# Worked Problems in Binder Design: A Greasy Groove with Acidic Edges

The target is Ribonuclease VapC from Luteitalea; VapC proteins are typically the RNA-cutting toxins of bacterial toxin–antitoxin pairs. The site poses a mixed problem. Its helices offer nonpolar side chains (V16, A23, L27, L30, L58, V62), which favor a greasy partner, but acidic residues (E19, E31, D53) sit among them, and polar Q61 lies close by. A binder has to bury oil without stranding charge.

The baseline at the outset is a 63-residue minibinder. Its helix 4 supplies most of the contacts, W50 and L58 among them, while helix 1 adds F7 and a backbone hydrogen bond from Y4 to the target's D53. Each mutant below is compared with the best design so far.

Nothing here is measured in a lab: the structures are computed, and each effect is called from how a structure prediction model rates the interface.

Target sequence: MTTPVHLDTSFLVRSVCPENVEAASLLEWLEQGRPVMISAMVWAEFLCGPLTDGQRTLAMQVVGEPVAVGGREAELAARLYNTSGRRRGSLADCLIAAAAIEGGAPLATADNSFARFADAGLLLA

Starting binder sequence: MSDYSYFREISRKVEEFFRENPDVRRFDVDELVEVLRENFGEEIDDDDIWIFAVIYKLRIRRA

This is the structural model for those sequences.
């Protein structure tokens, strides 16, 4: 039995490019049979980036169906936003953190700003 | 010049190659990349070759 890992957008983008350490981490988790998951918020942000067809296809195969943003995730994300300084443009990060917390999974990220959610229960992979 | 149509066509060729050469299922990703370079290196760039190798390992693991 392996615990899933959630990815934020930065990690997913870097993981589909073979030169990045995130790609090596992704391969290691796939070899271990560790489920790799994302919030629908991550999927939306990822698809807004400049992607090749190959990168998009790989990501689809790796992550499967993104986790929906439900009311519980939205309420937790608002609480994270309101208690972490109401940073401009950070609501997406709050939604991503909320999905990982609600899913009981650590978040893998290349963005060190997520550490600010540790007191709210976010574990970093 | 649709990248989607190009990628789908190459994907089909690579999938057929794997079906015709089932012994490669035991290869790791680096070995799969080398085999794909030898057979498709003129048609497919290295980033897509790596992608096809990883997708194949995923499919085998899930089968």
């Amino acid at each position: 039995m392996t615990t899933p890992v959630h990815l934020d957008t930065s990690f997913l983008v870097r993981s589909v490019c073979p030169e990045n350490v995130e790609a090596a981490s992704l391969l290691e988790w796939l070899e271990q049979g560790r489920p790799v998951m994302i919030s629908a918020m991550v999927w939306a942000e990822f698809l807004c980036g400049p992607l090749t067809d190959g990168q998009r296809t790989l990501a689809m195969q790796v992550v499967g169906e993104p986790v929906a943003v439900g009311g519980r995730e939205a309420e937790l994300a608002a609480r994270l936003y309101n208690t972490s300084g109401r940073r401009r443009g950070s609501l997406a990060d709050c939604l991503i953190a909320a999905a990982a917390i609600e899913g009981g999974a650590p978040l893998a990220t290349a963005d060190n700003s997520f550490a600010r959610f540790a007191d709210a229960g976010l574990l970093l992979a | 010049m649709s990248d989607y149509s190009y990628f789908r066509e190459i994907s089909r060729k690579v999938e057929e190659f794997f079906r015709e050469n089932p012994d490669v299922r035991r290869f790791d990703v680096d070995e799969l990349v080398e085999v794909l370079r030898e057979n498709f290196g003129e048609e497919i760039d290295d980033d897509d070759i790596w992608i096809f190798a990883v997708i194949y390992k995923l499919r085998i693991r899930r089968a």

## 1. V54L and R61K

Q: Both mutations fall on the binder's helix 4. Would the V54L, R61K mutant bind the target weaker than the baseline, or stronger?

A: Weaker, most likely, and by a wide margin; the baseline stays. V54 rests against the target's L27 and L58, but L54 keeps only L58. R61's side chain hydrogen-bonds to the backbone of the target's L30 and E31; K61 loses those bonds and stays against E31. The lost L27 contact may contribute, though the pair can't be separated.

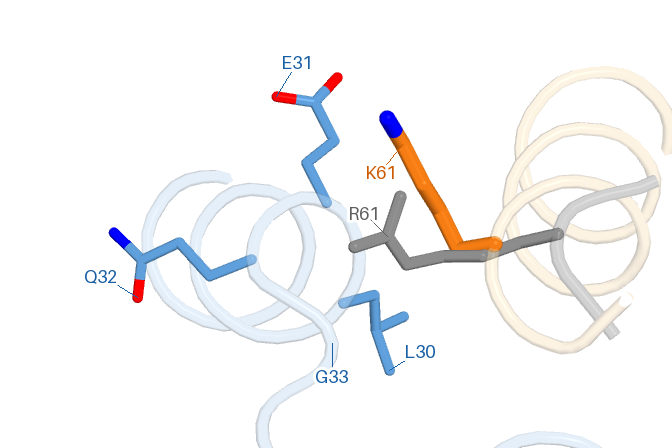
Close-up of R61K, old side chain gray and new one orange, with the target's L30, E31, Q32 and G33 in blue. The close-ups each come from a single predicted structure, whose polar contacts are dashed; the text goes by what most predictions agree on, which may be fewer bonds.

## 2. I10M and R61L

Q: I'd be much obliged if you could tell me whether I10M on helix 1, together with R61L on helix 4, improves the affinity of this binder for the target.

A: Yes, affinity is predicted to improve, and this mutant becomes the baseline. Residue 10 has no steady target contact before or after. L61 gives up R61's hydrogen bonds to the backbone of L30 and E31 but still lies against E31. Leucine is nonpolar, so it may suit the greasy side of this edge, but the contacts alone don't explain the gain.

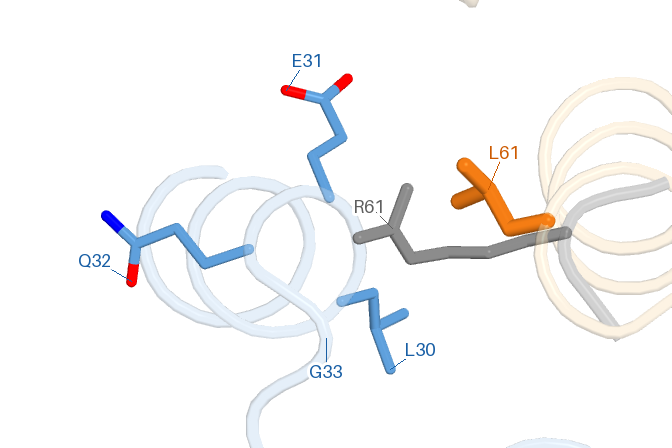
Close-up of R61L with the target's L30, E31, Q32 and G33.

## 3. I51W and L58N

Q: Does putting I51W and L58N into helix 4 do anything to binding at all?

A: Yes, it is predicted to weaken it severely, so the baseline holds. I51 normally sits against the target's G54, Q55 and L58, and the binder's L58 against the target's L30, Q61 and V62. With both mutations the model no longer settles on a trustworthy docked arrangement, so the new contacts can't be read. Polar asparagine is a plausible misfit among nonpolar neighbors, but bulky W51 may be at fault too.

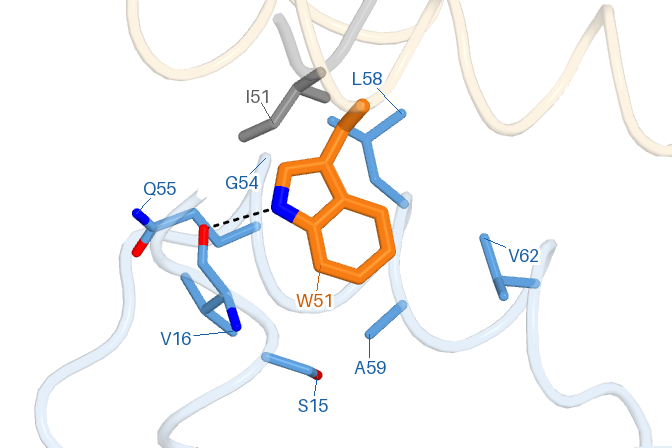
Close-up of I51W with the target's S15, V16, G54, Q55, L58, A59 and V62.

## 4. W50F and L58V

Q: Would the W50F, L58V mutant, changed twice on helix 4, bind the target better or worse than the baseline?

A: Much worse than the baseline, by prediction, and it is set aside. W50 covers the target's V16, P18, A23 and L58; F50 keeps only P18. V58 makes just faint contact with L30, Q61 and V62, where the binder's L58 sits firmly. Both new side chains are smaller, which probably leaves the groove underfilled. I55 picks up the target's T57, but that doesn't offset the drop.

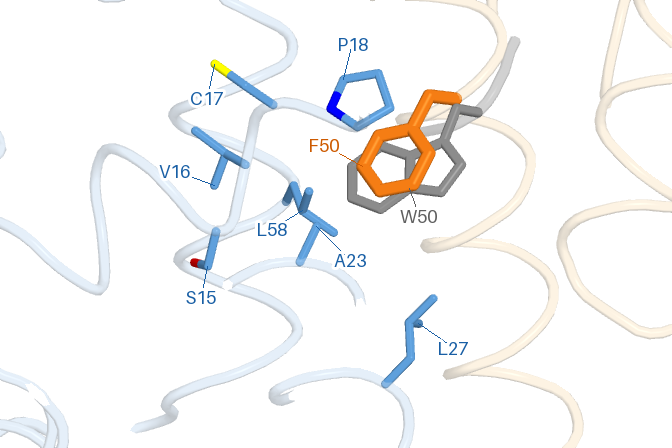
Close-up of W50F with the target's S15, V16, C17, P18, A23, L27 and L58.

## 5. L58F and R62N

Q: Would the mutant carrying L58F and R62N, near the end of helix 4, bind the target weaker than the baseline, or stronger?

A: Weaker, most likely, so the baseline is unchanged. F58 still reaches the target's L30, Q61 and V62, and I55 gains T57. The visible loss is at position 62: R62's side chain hydrogen-bonds to the backbone of Q61 and V62, while N62 has no steady contact. Asparagine's shorter side chain may simply fall short, though F58 could also cost something.

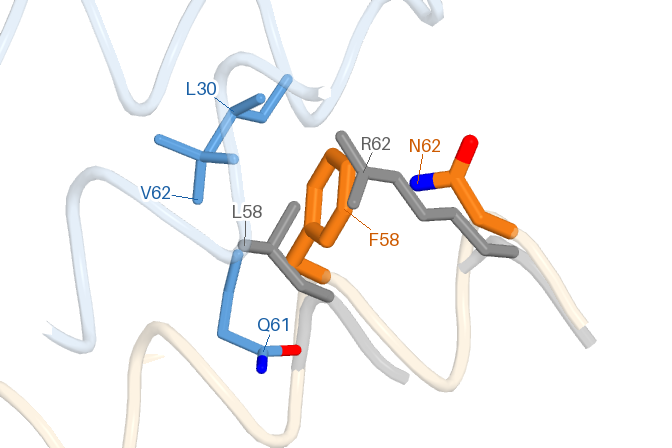
Close-up of L58F and R62N with the target's L30, Q61 and V62.

## 6. F7Q and R62N

Q: I'd be much obliged if you could tell me whether F7Q on helix 1, paired with R62N on helix 4, improves the affinity of this binder for the target.

A: No, affinity is predicted to drop sharply, and the baseline remains. F7 lies against the target's D53, G54 and T57; Q7 keeps only D53. N62 again lacks R62's hydrogen bonds to the backbone of Q61 and V62. Swapping an aromatic ring for a polar amide likely costs nonpolar contact, but the two losses arrive together.

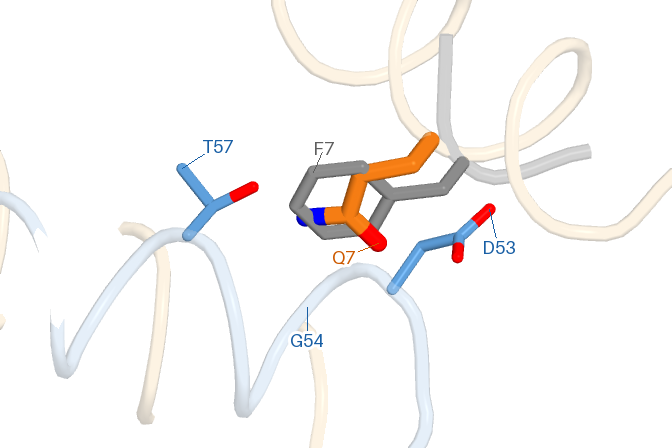
Close-up of F7Q with the target's D53, G54 and T57.

## 7. S2P and K57R

Q: Does combining S2P, in the loop before helix 1, with K57R on helix 4 do anything to binding at all?

A: Yes, it is predicted to strengthen it, and this mutant becomes the new baseline. K57 has no steady target contact, whereas R57 forms a salt bridge with the target's E31. P2 grazes D53, which S2 doesn't. The opposite charges of R57 and E31 offer the likelier reason, although S2P isn't ruled out as a contributor.

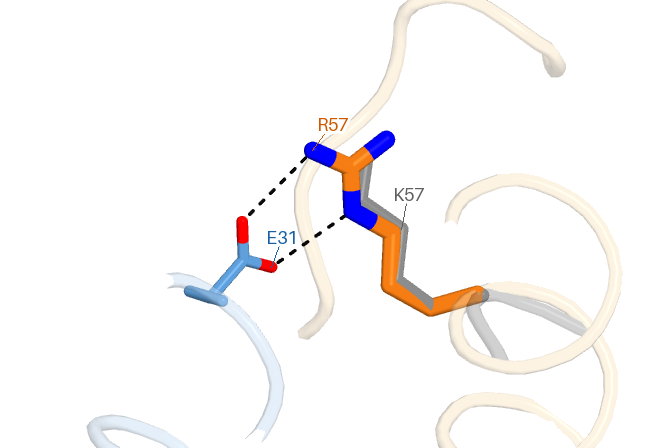
Close-up of K57R with the target's E31.

## 8. S5T and F27Y

Q: Would the mutant with S5T on helix 1 and F27Y in a loop bind the target better or worse than the baseline?

A: Neither; the prediction is about the same, and the baseline is kept. Neither position has a steady target contact before or after. Both mutations are also modest: serine and threonine share a hydroxyl, and tyrosine is phenylalanine with one added. With nothing at the interface altered, a flat result is unsurprising.

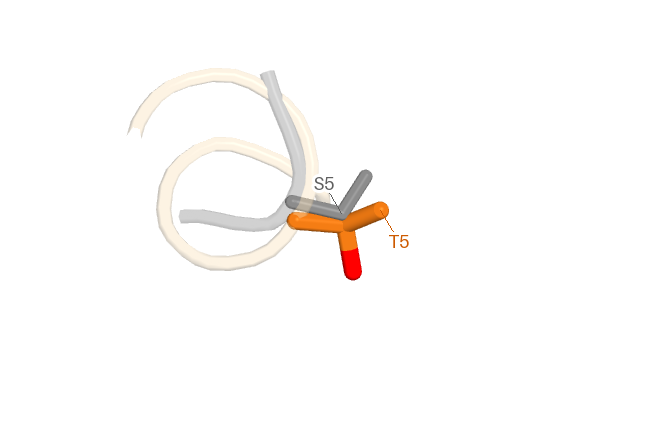
Close-up of S5T, with no target residue close enough to be drawn.

## 9. S5T and L58I

Q: Would the mutant joining S5T on helix 1 to L58I on helix 4 bind the target weaker than the baseline, or stronger?

A: Probably neither; the two are predicted to be roughly equal, and the baseline stays. I58 keeps all the contacts the binder's L58 makes, with the target's L30, Q61 and V62. T5 now brushes D53, with no evident benefit. Isoleucine is as greasy as leucine and the same size, which may be why the site accepts it.

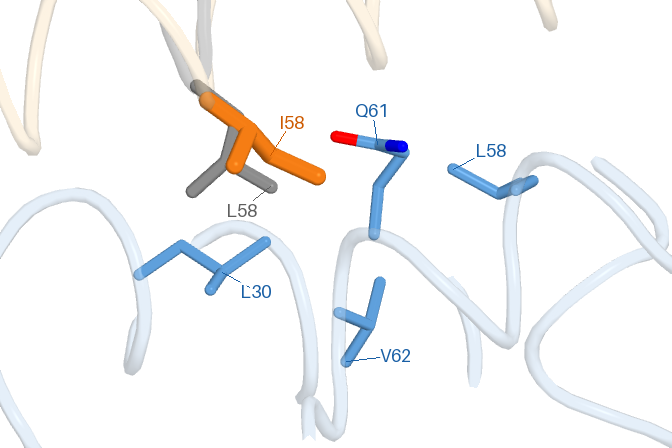
Close-up of L58I with the target's L30, L58, Q61 and V62.

## 10. P2R and I55W

Q: I'd be much obliged if you could tell me whether P2R in the leading loop, with I55W on helix 4, improves the affinity of this binder for the target.

A: No, affinity is predicted to drop heavily, and the baseline survives. I55 sits against the target's T57, L58 and Q61; W55 loses T57 and only skims the other two. R2 loses the faint touch P2 has on D53. Tryptophan is far larger than isoleucine and may be too big for this spot, though P2R isn't tested apart from it.

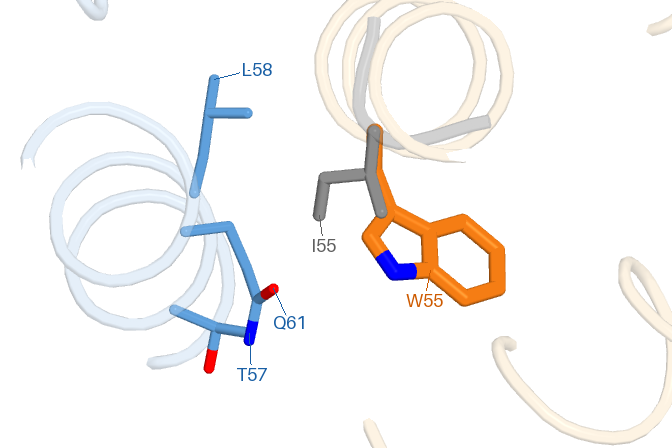
Close-up of I55W with the target's T57, L58 and Q61.

## 11. D28N and E43L

Q: Does changing D28N in a loop and E43L on helix 3 do anything to binding at all?

A: Not really; it is predicted to be neutral, and the baseline is retained. Each mutation removes a negative charge, yet neither residue has a steady target contact before or after. The charges probably sit too far from the interface to matter much.

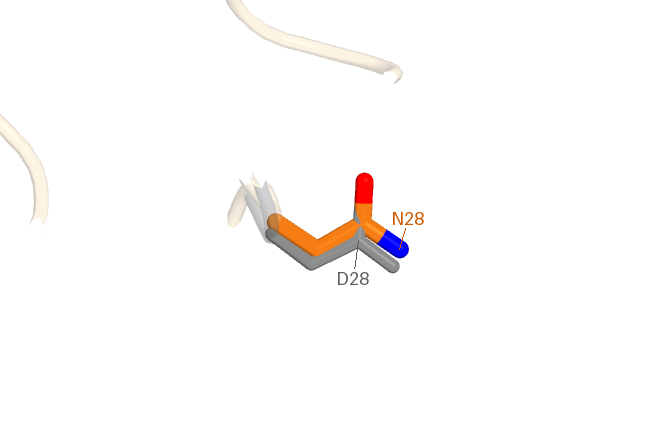
Close-up of D28N, with no target residue close enough to be drawn.

## 12. W50Y and I55V

Q: Would the W50Y, I55V mutant, with both mutations on helix 4, bind the target better or worse than the baseline?

A: Far worse than the baseline, by prediction, which therefore stands. Y50 keeps P18 but loses the target's V16, A23 and L58, all of which W50 reaches. V55 keeps L58 and Q61 but loses T57. Y50 is aromatic, yet smaller than tryptophan and more polar than phenylalanine, so lost nonpolar coverage is a fair guess at the cause.

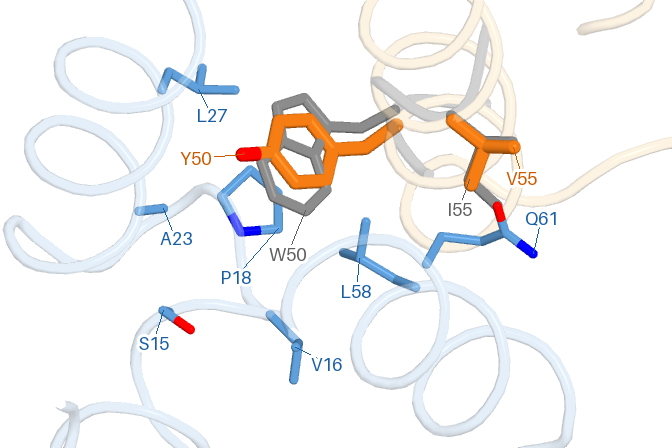
Close-up of W50Y and I55V with the target's S15, V16, P18, A23, L27, L58 and Q61.

## 13. D47Y and L61M

Q: Would the mutant with D47Y near the start of helix 4 and L61M near its end bind the target weaker than the baseline, or stronger?

A: Weaker, most likely, and by a lot, so the baseline persists. The contacts suggest the reverse. D47 places a negative charge near the target's E19, while Y47 removes it, rests on P18 and E19, and hydrogen-bonds to E19. M61 keeps E31 and adds L30. Nothing in these contacts explains the fall, a reminder that more contacts need not mean a better prediction.

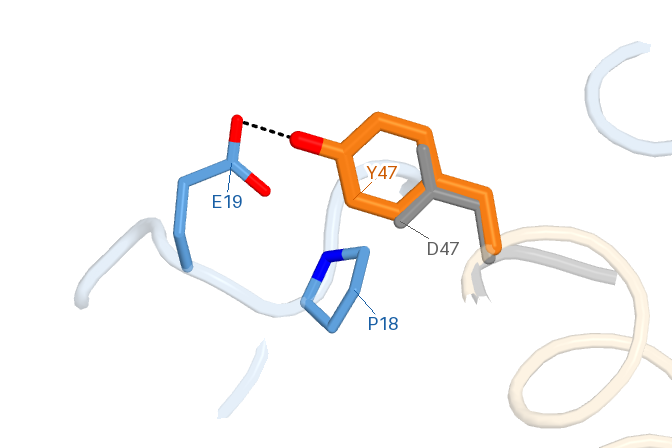
Close-up of D47Y with the target's P18 and E19.

## 14. W50L and I51A

Q: I'd be much obliged if you could tell me whether W50L beside I51A on helix 4 improves the affinity of this binder for the target.

A: No, affinity is predicted to drop drastically, and the baseline is untouched. W50 covers the target's V16, P18, A23 and L58, and I51 covers G54, Q55 and L58. In the mutant the docked position itself becomes unreliable, so no new contacts can be trusted. Both replacements are nonpolar but smaller, so lost bulk is the likely trouble; which one matters more is unknown.

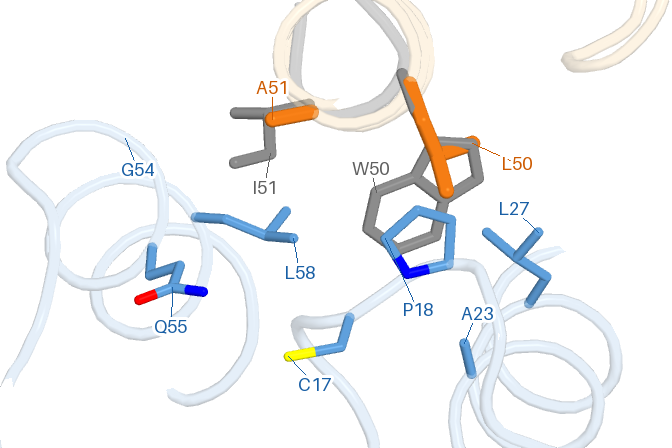
Close-up of W50L and I51A, the mutant laid onto the earlier design's pose, with the target's C17, P18, A23, L27, G54, Q55 and L58.

## 15. D3G and Y4L

Q: Does pairing D3G, in the leading loop, with Y4L at the start of helix 1 do anything to binding at all?

A: Not really; the prediction is neutral, and the baseline carries on. G3 grazes the target's D53 just as D3 does. Y4 hydrogen-bonds to D53 through its own backbone, and L4 keeps that bond while its side chain also rests on D53. Because the bond doesn't depend on the side chain, the swap plausibly costs little.

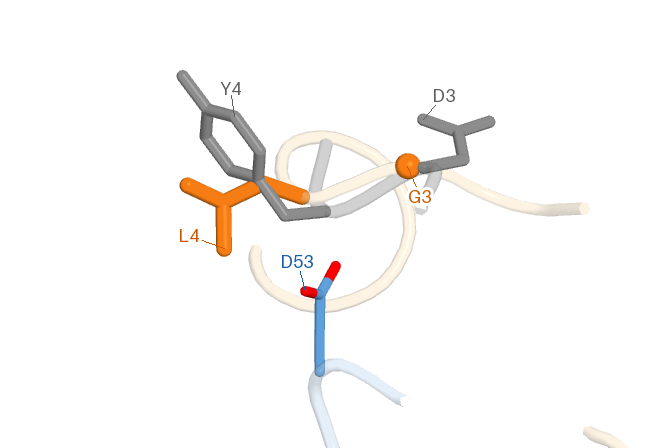
Close-up of Y4L and D3G with the target's D53.

## 16. F7M and L61V

Q: Would the mutant with F7M on helix 1 and L61V on helix 4 bind the target better or worse than the baseline?

A: Worse than the baseline, by prediction, so the baseline isn't replaced. F7 touches the target's D53, G54 and T57; M7 holds only G54. V61 stays against E31, as L61 does. D47 also no longer sits close to the like-charged E19, which brings no visible rescue. Methionine is nonpolar but lacks the flat ring, a possible reason for the loss, with V61 still a suspect.

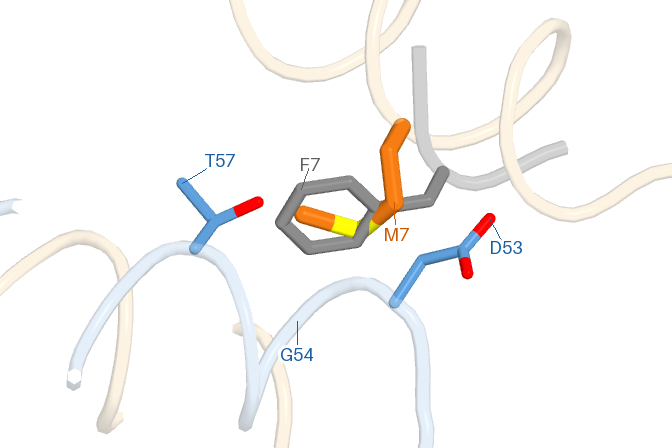
Close-up of F7M with the target's D53, G54 and T57.

## 17. K13E and L58I

Q: Would the mutant with K13E on helix 1 and L58I on helix 4 bind the target weaker than the baseline, or stronger?

A: Probably neither; they are predicted to be roughly equal, and the baseline remains. K13E reverses a charge, but residue 13 has no steady target contact either way. I58 keeps the target's L30 and V62 and loses Q61. Holding the two nonpolar neighbors may be enough here.

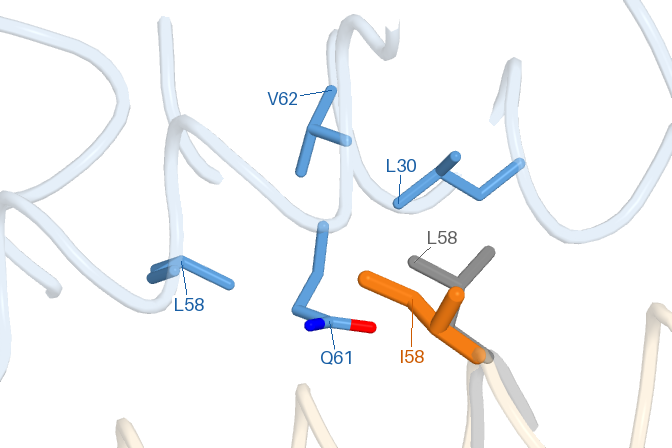
Close-up of L58I with the target's L30, L58, Q61 and V62.

## 18. L61A and R62H

Q: I'd be much obliged if you could tell me whether L61A and R62H, neighbors on helix 4, improve the affinity of this binder for the target.

A: No, affinity is predicted to drop steeply, and the baseline keeps its place. L61 lies against the target's E31, while A61 only grazes L30. H62 has no steady contact, so R62's hydrogen bonds to the backbone of Q61 and V62 disappear. Both new side chains are smaller and probably reach less of the target, but their shares can't be divided.

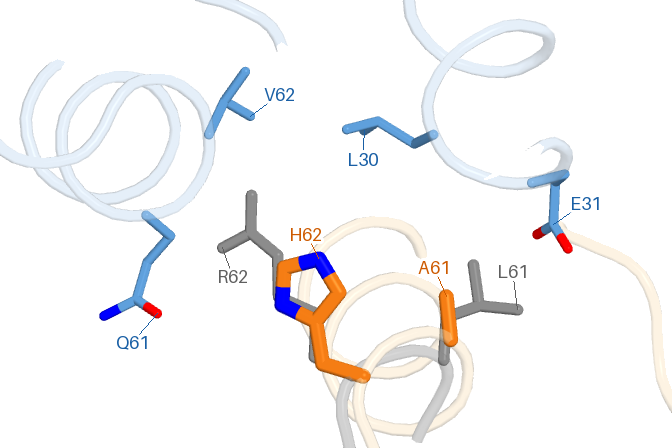
Close-up of R62H and L61A with the target's L30, E31, Q61 and V62.

## What this target wants from a binder

The best design overall is the mutant from problem 7, which carries I10M and R61L plus S2P and K57R. It is predicted to bind better than the starting design.

Final binder sequence: MPDYSYFREMSRKVEEFFRENPDVRRFDVDELVEVLRENFGEEIDDDDIWIFAVIYRLRILRA

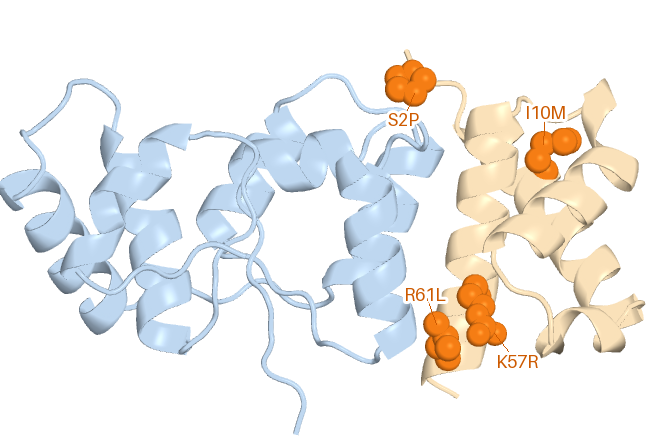
The whole final complex, target pale blue and binder pale orange, with the side chains that differ from the start as orange spheres.

The predictions favor a greasy helix 4 laid against the target's nonpolar groove. Position 50 appears to want tryptophan: phenylalanine, tyrosine and leucine all appear in badly losing mutants, always with a partner mutation. Positions 51 and 55 seem to want isoleucine, since larger and smaller replacements alike appear only in losing pairs. Position 58 wants a mid-sized greasy side chain; leucine and isoleucine look interchangeable, while asparagine, valine and phenylalanine come only with losses. V54 is best left alone on the single, paired test available.

At the edges, the predictions favor arginine at 57, facing the target's E31, and arginine at 62, whose every replacement coincides with a loss. Leucine is the best choice seen at 61, though its advantage over arginine was seen only alongside I10M. On helix 1, F7 merits keeping its aromatic ring, while position 4 tolerates leucine because its key bond comes from the backbone.

What to avoid is shrinking or adding polarity to the greasy core, cutting R62 short, or trusting an added contact by itself, as D47Y with L61M shows. Mutations away from the interface, at 5, 13, 27, 28 and 43, change little in these predictions. Nearly all the evidence comes from paired mutations, so these are leanings to test, not rules.